Side-chain swaps in a nanobody against a DUF1364 protein

The surface covered by this nanobody was a largely hydrophobic stretch of helix, with neighboring loops, on a DUF1364 domain-containing protein from Burkholderiales. Every structure and outcome here came from a prediction model, and no binding was measured.

Target sequence: MTARLIGIPKPQTFRSEKLRRAVATLPCQACGRSGSTQAAHANMGKGMGIKASDALVAALCTKCHSELDQGGKMSKVARREFEAEMVLKTYVALIEAGVIGVLK

Starting nanobody: QVQLQESGGGLVQAGGSLRLSCVASGRSISLLIMVWFRQAPGKERKFVAAIYGGITLYAESVKGRFTISRDNAKNTVHLQMNSLKPEDTAVYYCHSLDTEVVIAYWGKGTQVTVSS

Here is the predicted structure of the unmutated complex.
């Protein structure tokens, strides 16, 4: 079954629940492990009063998610680049899986 | 609200080049994840290339041949397609995600046909 996530003017409720369930079906975008993938919220979209959104999540297994949460093993710059890459990979995977559709 | 308009498609011989453009309006492309997808007849849409901030990603089938870039002054994303093959024939769609409001948009697509 393919679920579609459609962006709407007030996306918070739909965005959180549907997106998190869809992310759980993906392999870890860092290491490729399946079966334990979680939606990790990245910090790169925060600041200047901007609320982080589910579109800024990374699909990571529990191990890779824990490493991201710990911080301190990477420079701040390297961490932000890693988060951006994971977010972008996750987003592309969701579209290719048919989870995200066209908003008209 | 974001509107996307693709251009630059056409008919080209194998080995040739094309440059696709996607002009965005309504939001600065610096706030958008920008993605190119393509869809061949009877097939599902497939990822081609994406750009977000300083990060680019490419499908394995196009690495080394296609380059995604952006021109912030013109609010435009480009896809430079070199060494084109018949299997690159598809409708190419520009796609964006506005990361502030979590709304995704698609363009209408532009046809690329590569003849052998």
């Amino acid at each position: 079954m393919t679920a579609r996530l459609i962006g709407i003017p007030k996306p918070q409720t739909f965005r959180s629940e549907k997106l998190r369930r869809a992310v759980a079906t993906l392999p870890c975008q860092a290491c490729g492990r399946s079966g334990s993938t979680q939606a990790a919220h990245a910090n790169m979209g925060k600041g200047m009063g901007i609320k982080a959104s589910d579109a800024l999540v990374a699909a990571l297994c529990t191990k890779c998610h824990s490493e991201l949460d710990q911080g301190g093993k990477m420079s701040k710059v390297a961490r932000r680049e890693f988060e951006a890459e994971m977010v972008l990979k996750t987003y592309v995977a969701l579209i290719e899986a048919g989870v995200i559709g066209v908003l008209k | 609200q974001v509107q996307l308009q693709e251009s630059g498609g056409g008919l080209v011989q194998a080995g040739g080049s094309l440059r696709l453009s996607c002009v965005a309006s309504g939001r600065s492309i610096s706030l958008l994840i920008m993605v190119w997808f393509r869809q061949a007849p009877g097939k599902e849409r497939k990822f081609v290339a994406a750009i977000y901030g300083g990060i680019t990603l490419y499908a394995e089938s196009v690495k080394g041949r296609f380059t995604i870039s952006r021109d912030n002054a013109k609010n435009t994303v480009h896809l430079q397609m070199n060494s084109l093959k018949p299997e690159d024939t598809a409708v190419y769609y520009c796609h964006s995600l506005d990361t502030e409001v979590v709304i995704a948009y698609w363009g209408k697509g532009t046809q690329v046909t590569v003849s052998s």

Numbering runs sequentially along each chain rather than by an antibody scheme. At the start, the nanobody's CDR2 loop lay against target M44, E85, L88 and K89, while framework residues covered target V92, I95 and E96. CDR3 reached target S53, A55 and L56, and its H95 hydrogen-bonded to target Y91. Each mutant was made from, and compared with, the best design so far, called the working design. All swaps were in the nanobody.

L97F, in CDR3, scored level with the starting design. Leucine had rested against target Y91, and the larger ring also reached target A55 as the pose shifted. The added contact brought no clear benefit, and the swap was set aside.

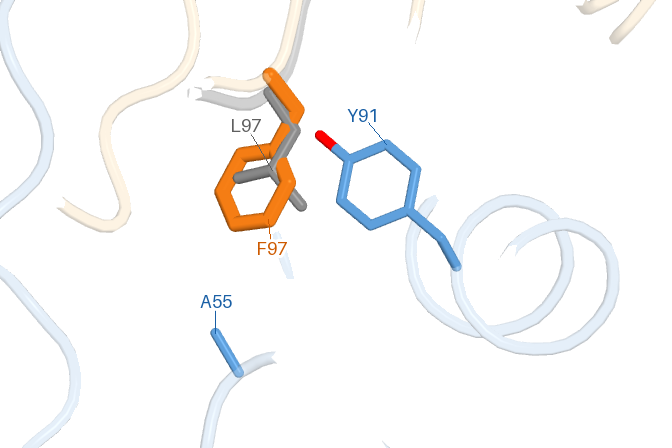
L97F beside target A55 and Y91, with the old side chain gray, the new one orange and target residues blue. In every panel, a dashed line is a polar contact in that particular model; the discussion ignores those that don't recur across predictions.

Y52P/I55V/V102I was predicted to bind far worse. In CDR2, Y52 had covered target M44 and L88, and I55 had met target E85; in CDR3, V102 had touched target S53 and A55. The mutant could not be placed reliably, so no new contacts could be read. Proline removes a broad ring and constrains the backbone, making it a plausible but unproven cause.

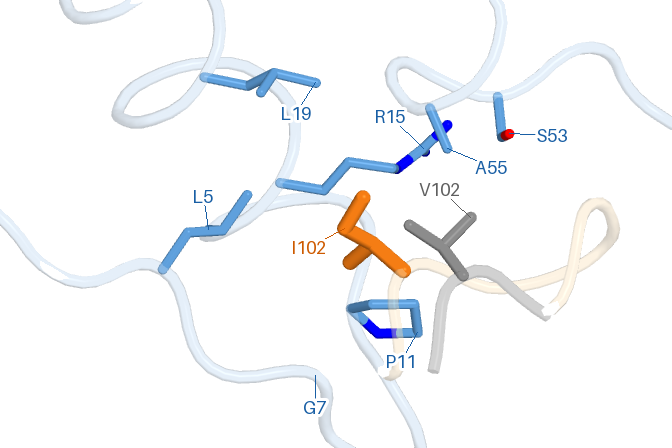
V102I laid onto the earlier design's pose, near target S53 and A55.

L97F/V102G scored above the start and became the working design. F97 again spanned target A55 and Y91, while G102 only grazed target F14 and A55. The pose shifted, bringing Y52 onto target V87 and I55 onto target A84, although F47 lost its packing and backbone hydrogen bond with target E96. Since L97F alone had been neutral, the glycine made the difference in this pairing, perhaps by letting CDR3 settle differently.

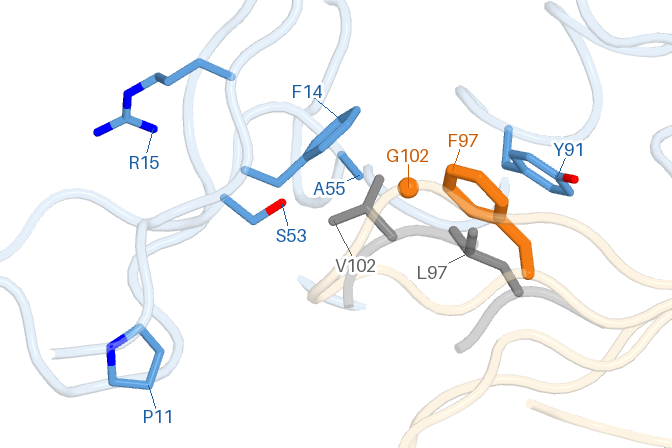
V102G and L97F with target F14, S53, A55 and Y91.

Y52D/I55M was computed to be strongly unfavorable. Tyrosine had spread across target M44, L56, A84, V87 and L88, whereas aspartate reached only L88. Methionine kept the isoleucine's contacts and added target E81. A short, charged side chain on a greasy patch seemed the likelier problem.

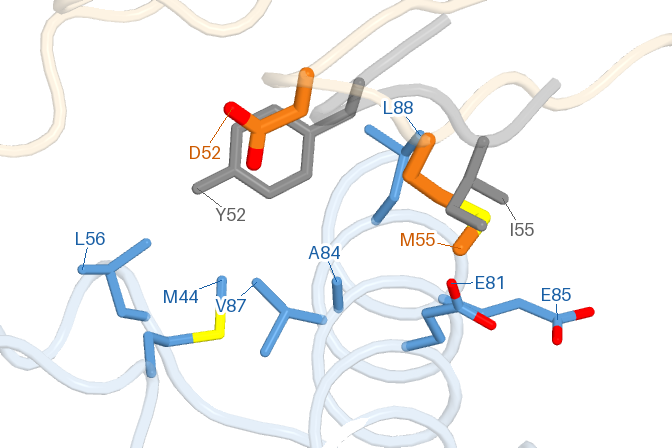
Y52D and I55M among target M44, L56, E81, A84, E85, V87 and L88.

Y52N/E100I/G102R was expected to hurt. Asparagine, like aspartate, held only target L88. In CDR3, I100 made no lasting contact where glutamate had brushed target F14 and S53, and R102 merely skimmed S53. The shifted pose restored the F47 bond to target E96 but broke a backbone hydrogen bond between T99 and target S53. Either this loss or the uncovered patch may have mattered.

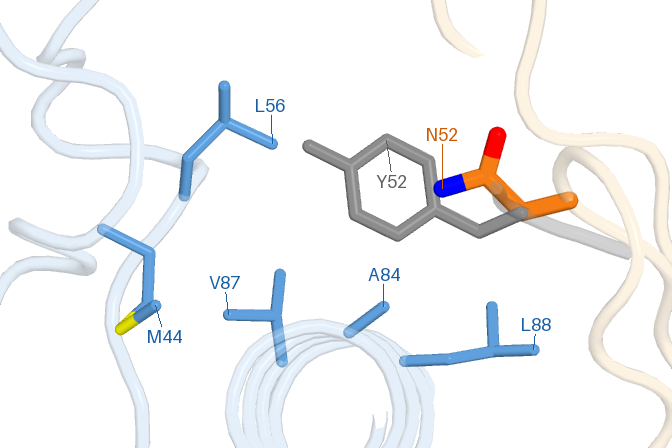
Y52N facing target M44, L56, A84, V87 and L88.

Y52R/G53V/T99V was predicted to bind about as well as the working design, which stayed in place. Arginine retained only target L56, and V53 lost the glycine's faint contact with target A84. V99 preserved the threonine's packing on target A55 and L56 and its backbone bond to S53, which needs no side-chain hydroxyl. The contacts did not explain why losing the ring was tolerated here.

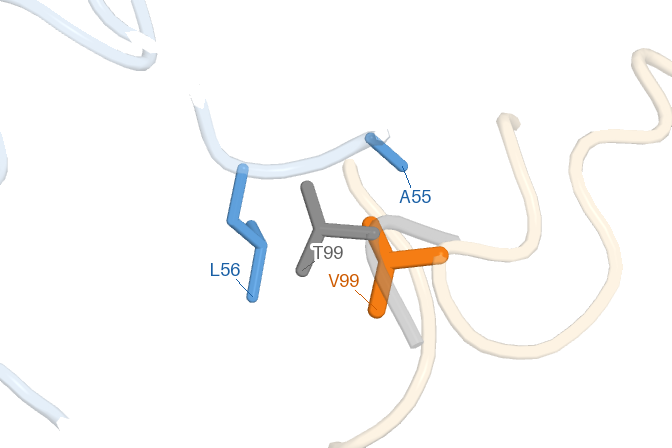
T99V against target A55 and L56.

A50W/G53T, both in CDR2, scored far below the working design. Alanine had sat against target L88; tryptophan also reached target M44 and A84, and T53 brushed M44. As the pose moved, I33 left target Y91, and Y52 left target A84 and V87. The bulky ring probably gained its contacts by displacing its neighbors.

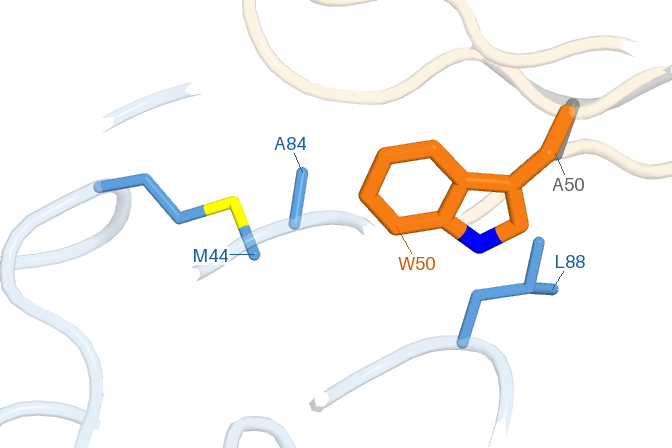
A50W near target M44, A84 and L88, with the old binder laid onto the new pose.

A104I, in CDR3, was computed to be favorable and was carried forward. Alanine had lightly touched target Y91, and isoleucine grazed target I100 as well, while framework F37 gained packing against target V102. The larger hydrophobic side chain may have filled spare room at the edge of the interface.

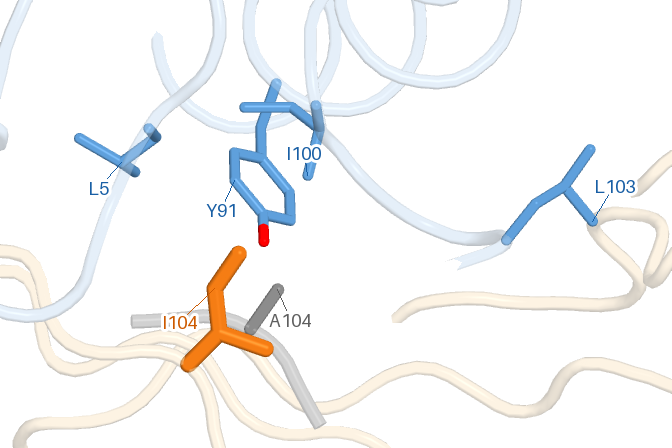
A104I with target L5, Y91, I100 and L103.

I55L/F97L was predicted to bind much worse. L55 kept target A84 and E85 but let go of L88, while L97 kept target A55 and Y91 and added F14. The pose shifted, parting Y52 from target V87 and F37 from target V102. The ring at 97 may have mattered more once G102 was present, though the two swaps were not separated.

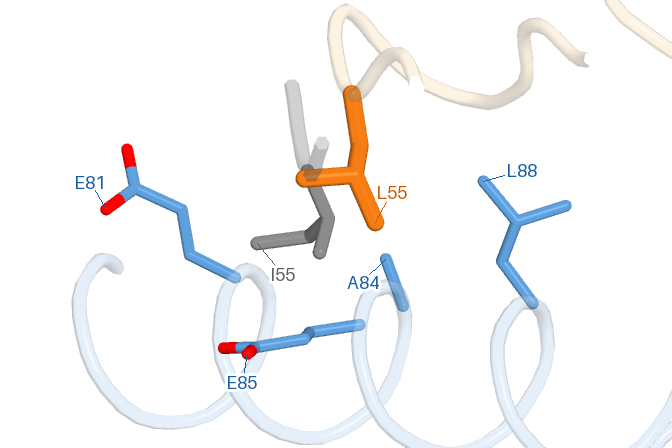
I55L beside target E81, A84, E85 and L88.

L57I/I103P/I104L scored below the working design. In CDR2, I57 met target L88, K89 and V92 just as leucine had, and position 103 stayed off the target. L104 lost the light touch on target I100, and F37 lost target V102, although E100 gained a backbone hydrogen bond with target F14. The setback may have come from loosening the edge that A104I had filled.

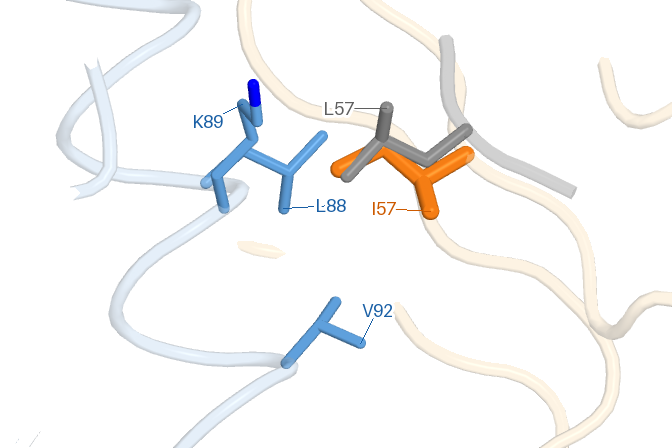
L57I against target L88, K89 and V92.

V35M, in CDR1, was expected to hurt. Valine had packed against target Y91, and methionine extended to target I95 too. I104 settled more firmly on target I100, but F37 lost target V102. A long, flexible side chain may have crowded a spot that valine already fitted.

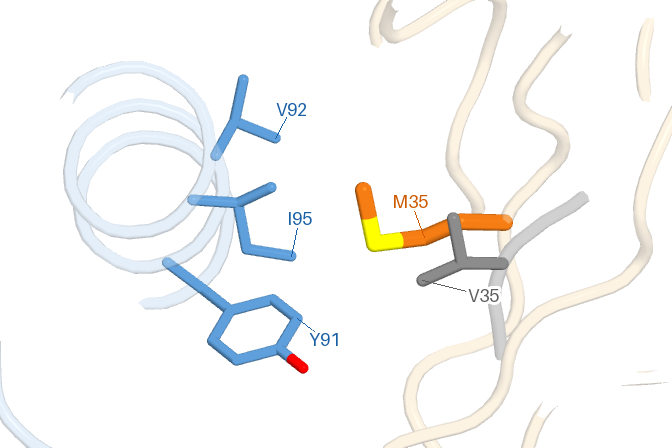
V35M next to target Y91, V92 and I95.

A50W/I103S was computed to be highly unfavorable. Tryptophan added target V87 to the alanine's contact with L88, while serine, like isoleucine, stayed clear of the target. CDR3 gained contacts in the altered pose, but I33 again left target Y91, Y52 left target A84, and F37 left target V102. The repeated pattern pointed toward excess bulk at 50.

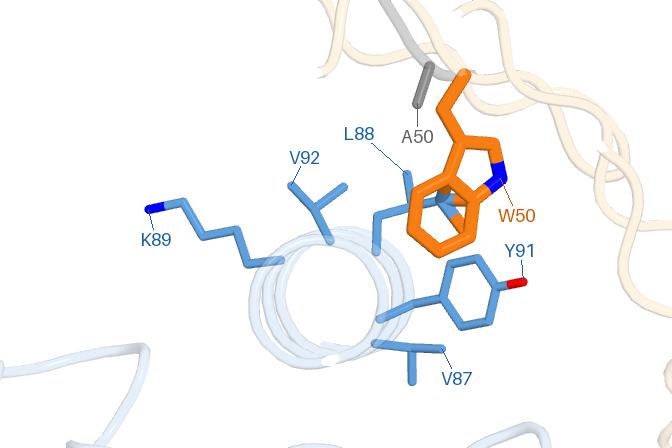
A50W among target V87, L88, K89, Y91 and V92.

Y52F/I55A/L57K was predicted to bind better and became the working design. Phenylalanine covered the same hydrophobic patch as tyrosine, without a hydroxyl to bury. The nanobody's new A55 kept target E85 and L88 but released A84, and K57 kept target K89 and V92 but released L88. F47 gained target I95, while A50 eased off target L88 and F37 lost target V102. A slimmer CDR2 may have seated better, but no single swap could be credited.

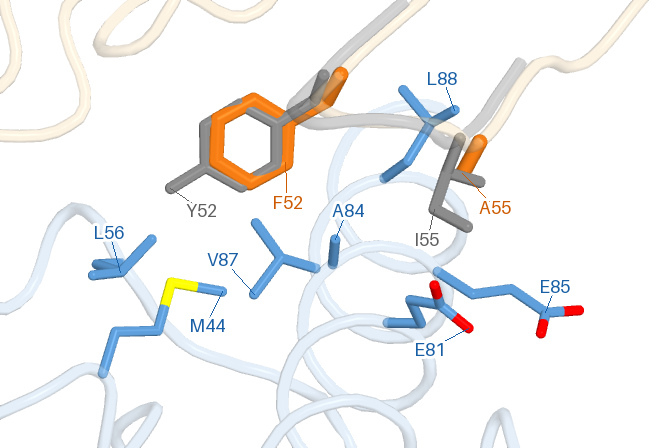
Y52F and I55A with target M44, L56, E81, A84, E85, V87 and L88.

V101T, in CDR3, was computed to be neutral and was not kept. Valine had skimmed target F14 and S53, and threonine skimmed only F14. So peripheral a position apparently accepted a polar side chain of similar shape.

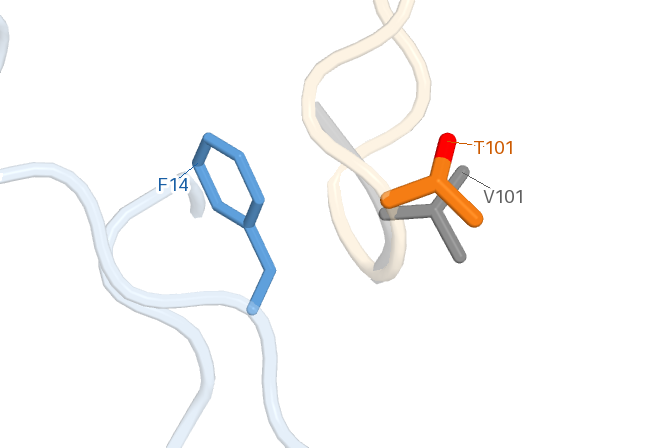
V101T near target F14.

S30D/G54S/V101T also scored level with the working design and was set aside. Position 30 in CDR1 made no steady contact before or after, S54 in CDR2 newly brushed target E81, and T101 again grazed target F14. All probably lay too far out to matter.

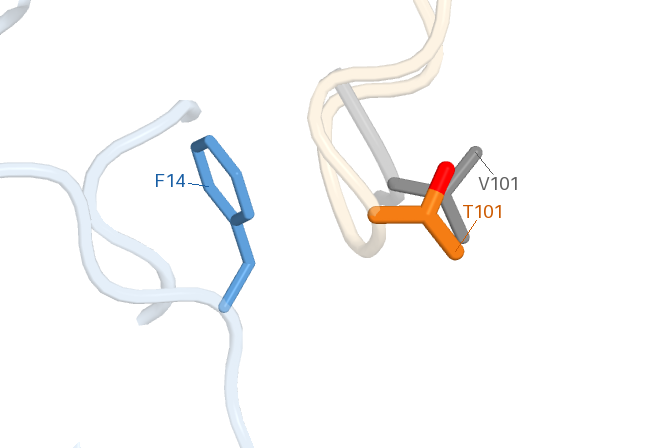
V101T alongside target F14.

A50H was expected to hurt severely. Alanine had sat in light contact with target L88 and V92, and with histidine no dependable pose emerged. This lone swap agreed with both tryptophan mutants in suggesting that position 50 had little room for a ring.

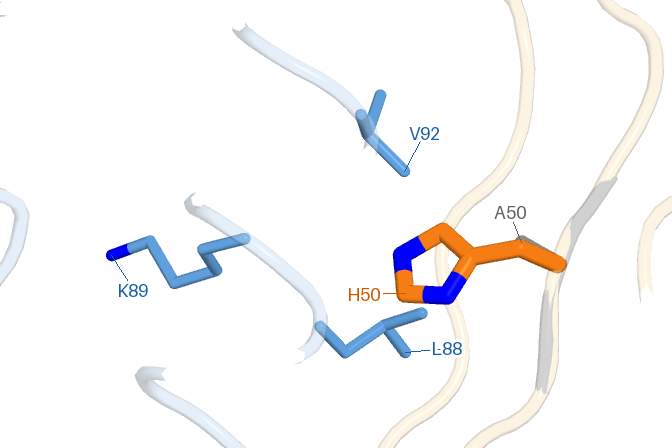
A50H laid onto the earlier design's pose, by target L88, K89 and V92.

I29L/L31F/G54S left predicted binding essentially unchanged and was not adopted. Neither CDR1 position engaged the target before or after, and S54 only brushed target E81, so the new side chains had little to act on.

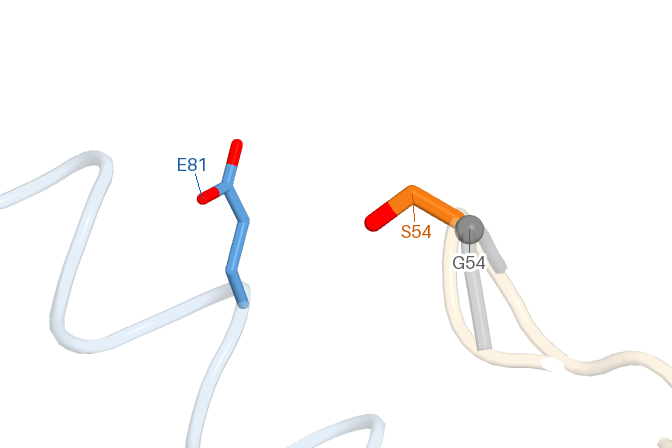
G54S near target E81.

The best design overall carried Y52F/I55A/L57K/L97F/V102G/A104I. It was predicted to bind far better than the start, with a confidently modelled interface.

Final nanobody: QVQLQESGGGLVQAGGSLRLSCVASGRSISLLIMVWFRQAPGKERKFVAAIFGGATKYAESVKGRFTISRDNAKNTVHLQMNSLKPEDTAVYYCHSFDTEVGIIYWGKGTQVTVSS

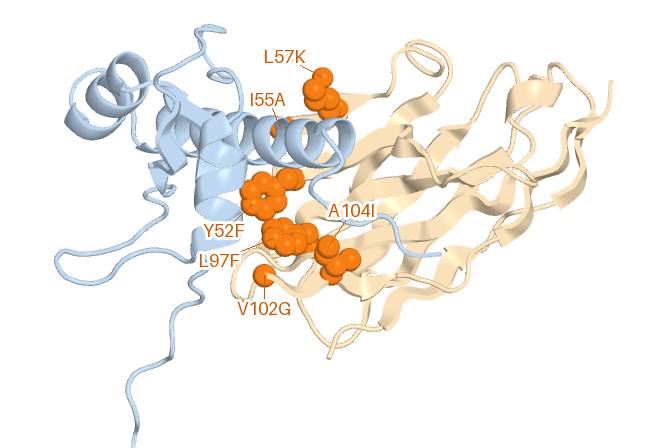
The final complex, with the target pale blue, the nanobody pale orange and side chains that differ from the start as orange spheres.

For this target, the predictions favored close hydrophobic packing along the helix. Nanobody I33, V35, H95 and F97 surrounded target Y91, with H95 supplying a hydrogen bond, while F37 and F47 covered target I95. Phenylalanine at 52 suited the patch of target M44, L56, A84, V87 and L88, in company with alanine at 55 and lysine at 57. In CDR3, the favored choices were glycine at 102 paired with F97, isoleucine at 104, and backbone hydrogen bonds from T99 and E100 to target S53.

The predictions argued against rings at 50 and methionine at 35. Mutants with proline, aspartate or asparagine at 52 also fared poorly, although one with arginine was tolerated. Swaps at 29, 30, 31, 54 and 101 offered little, and extra contacts at one position were often accompanied by losses elsewhere.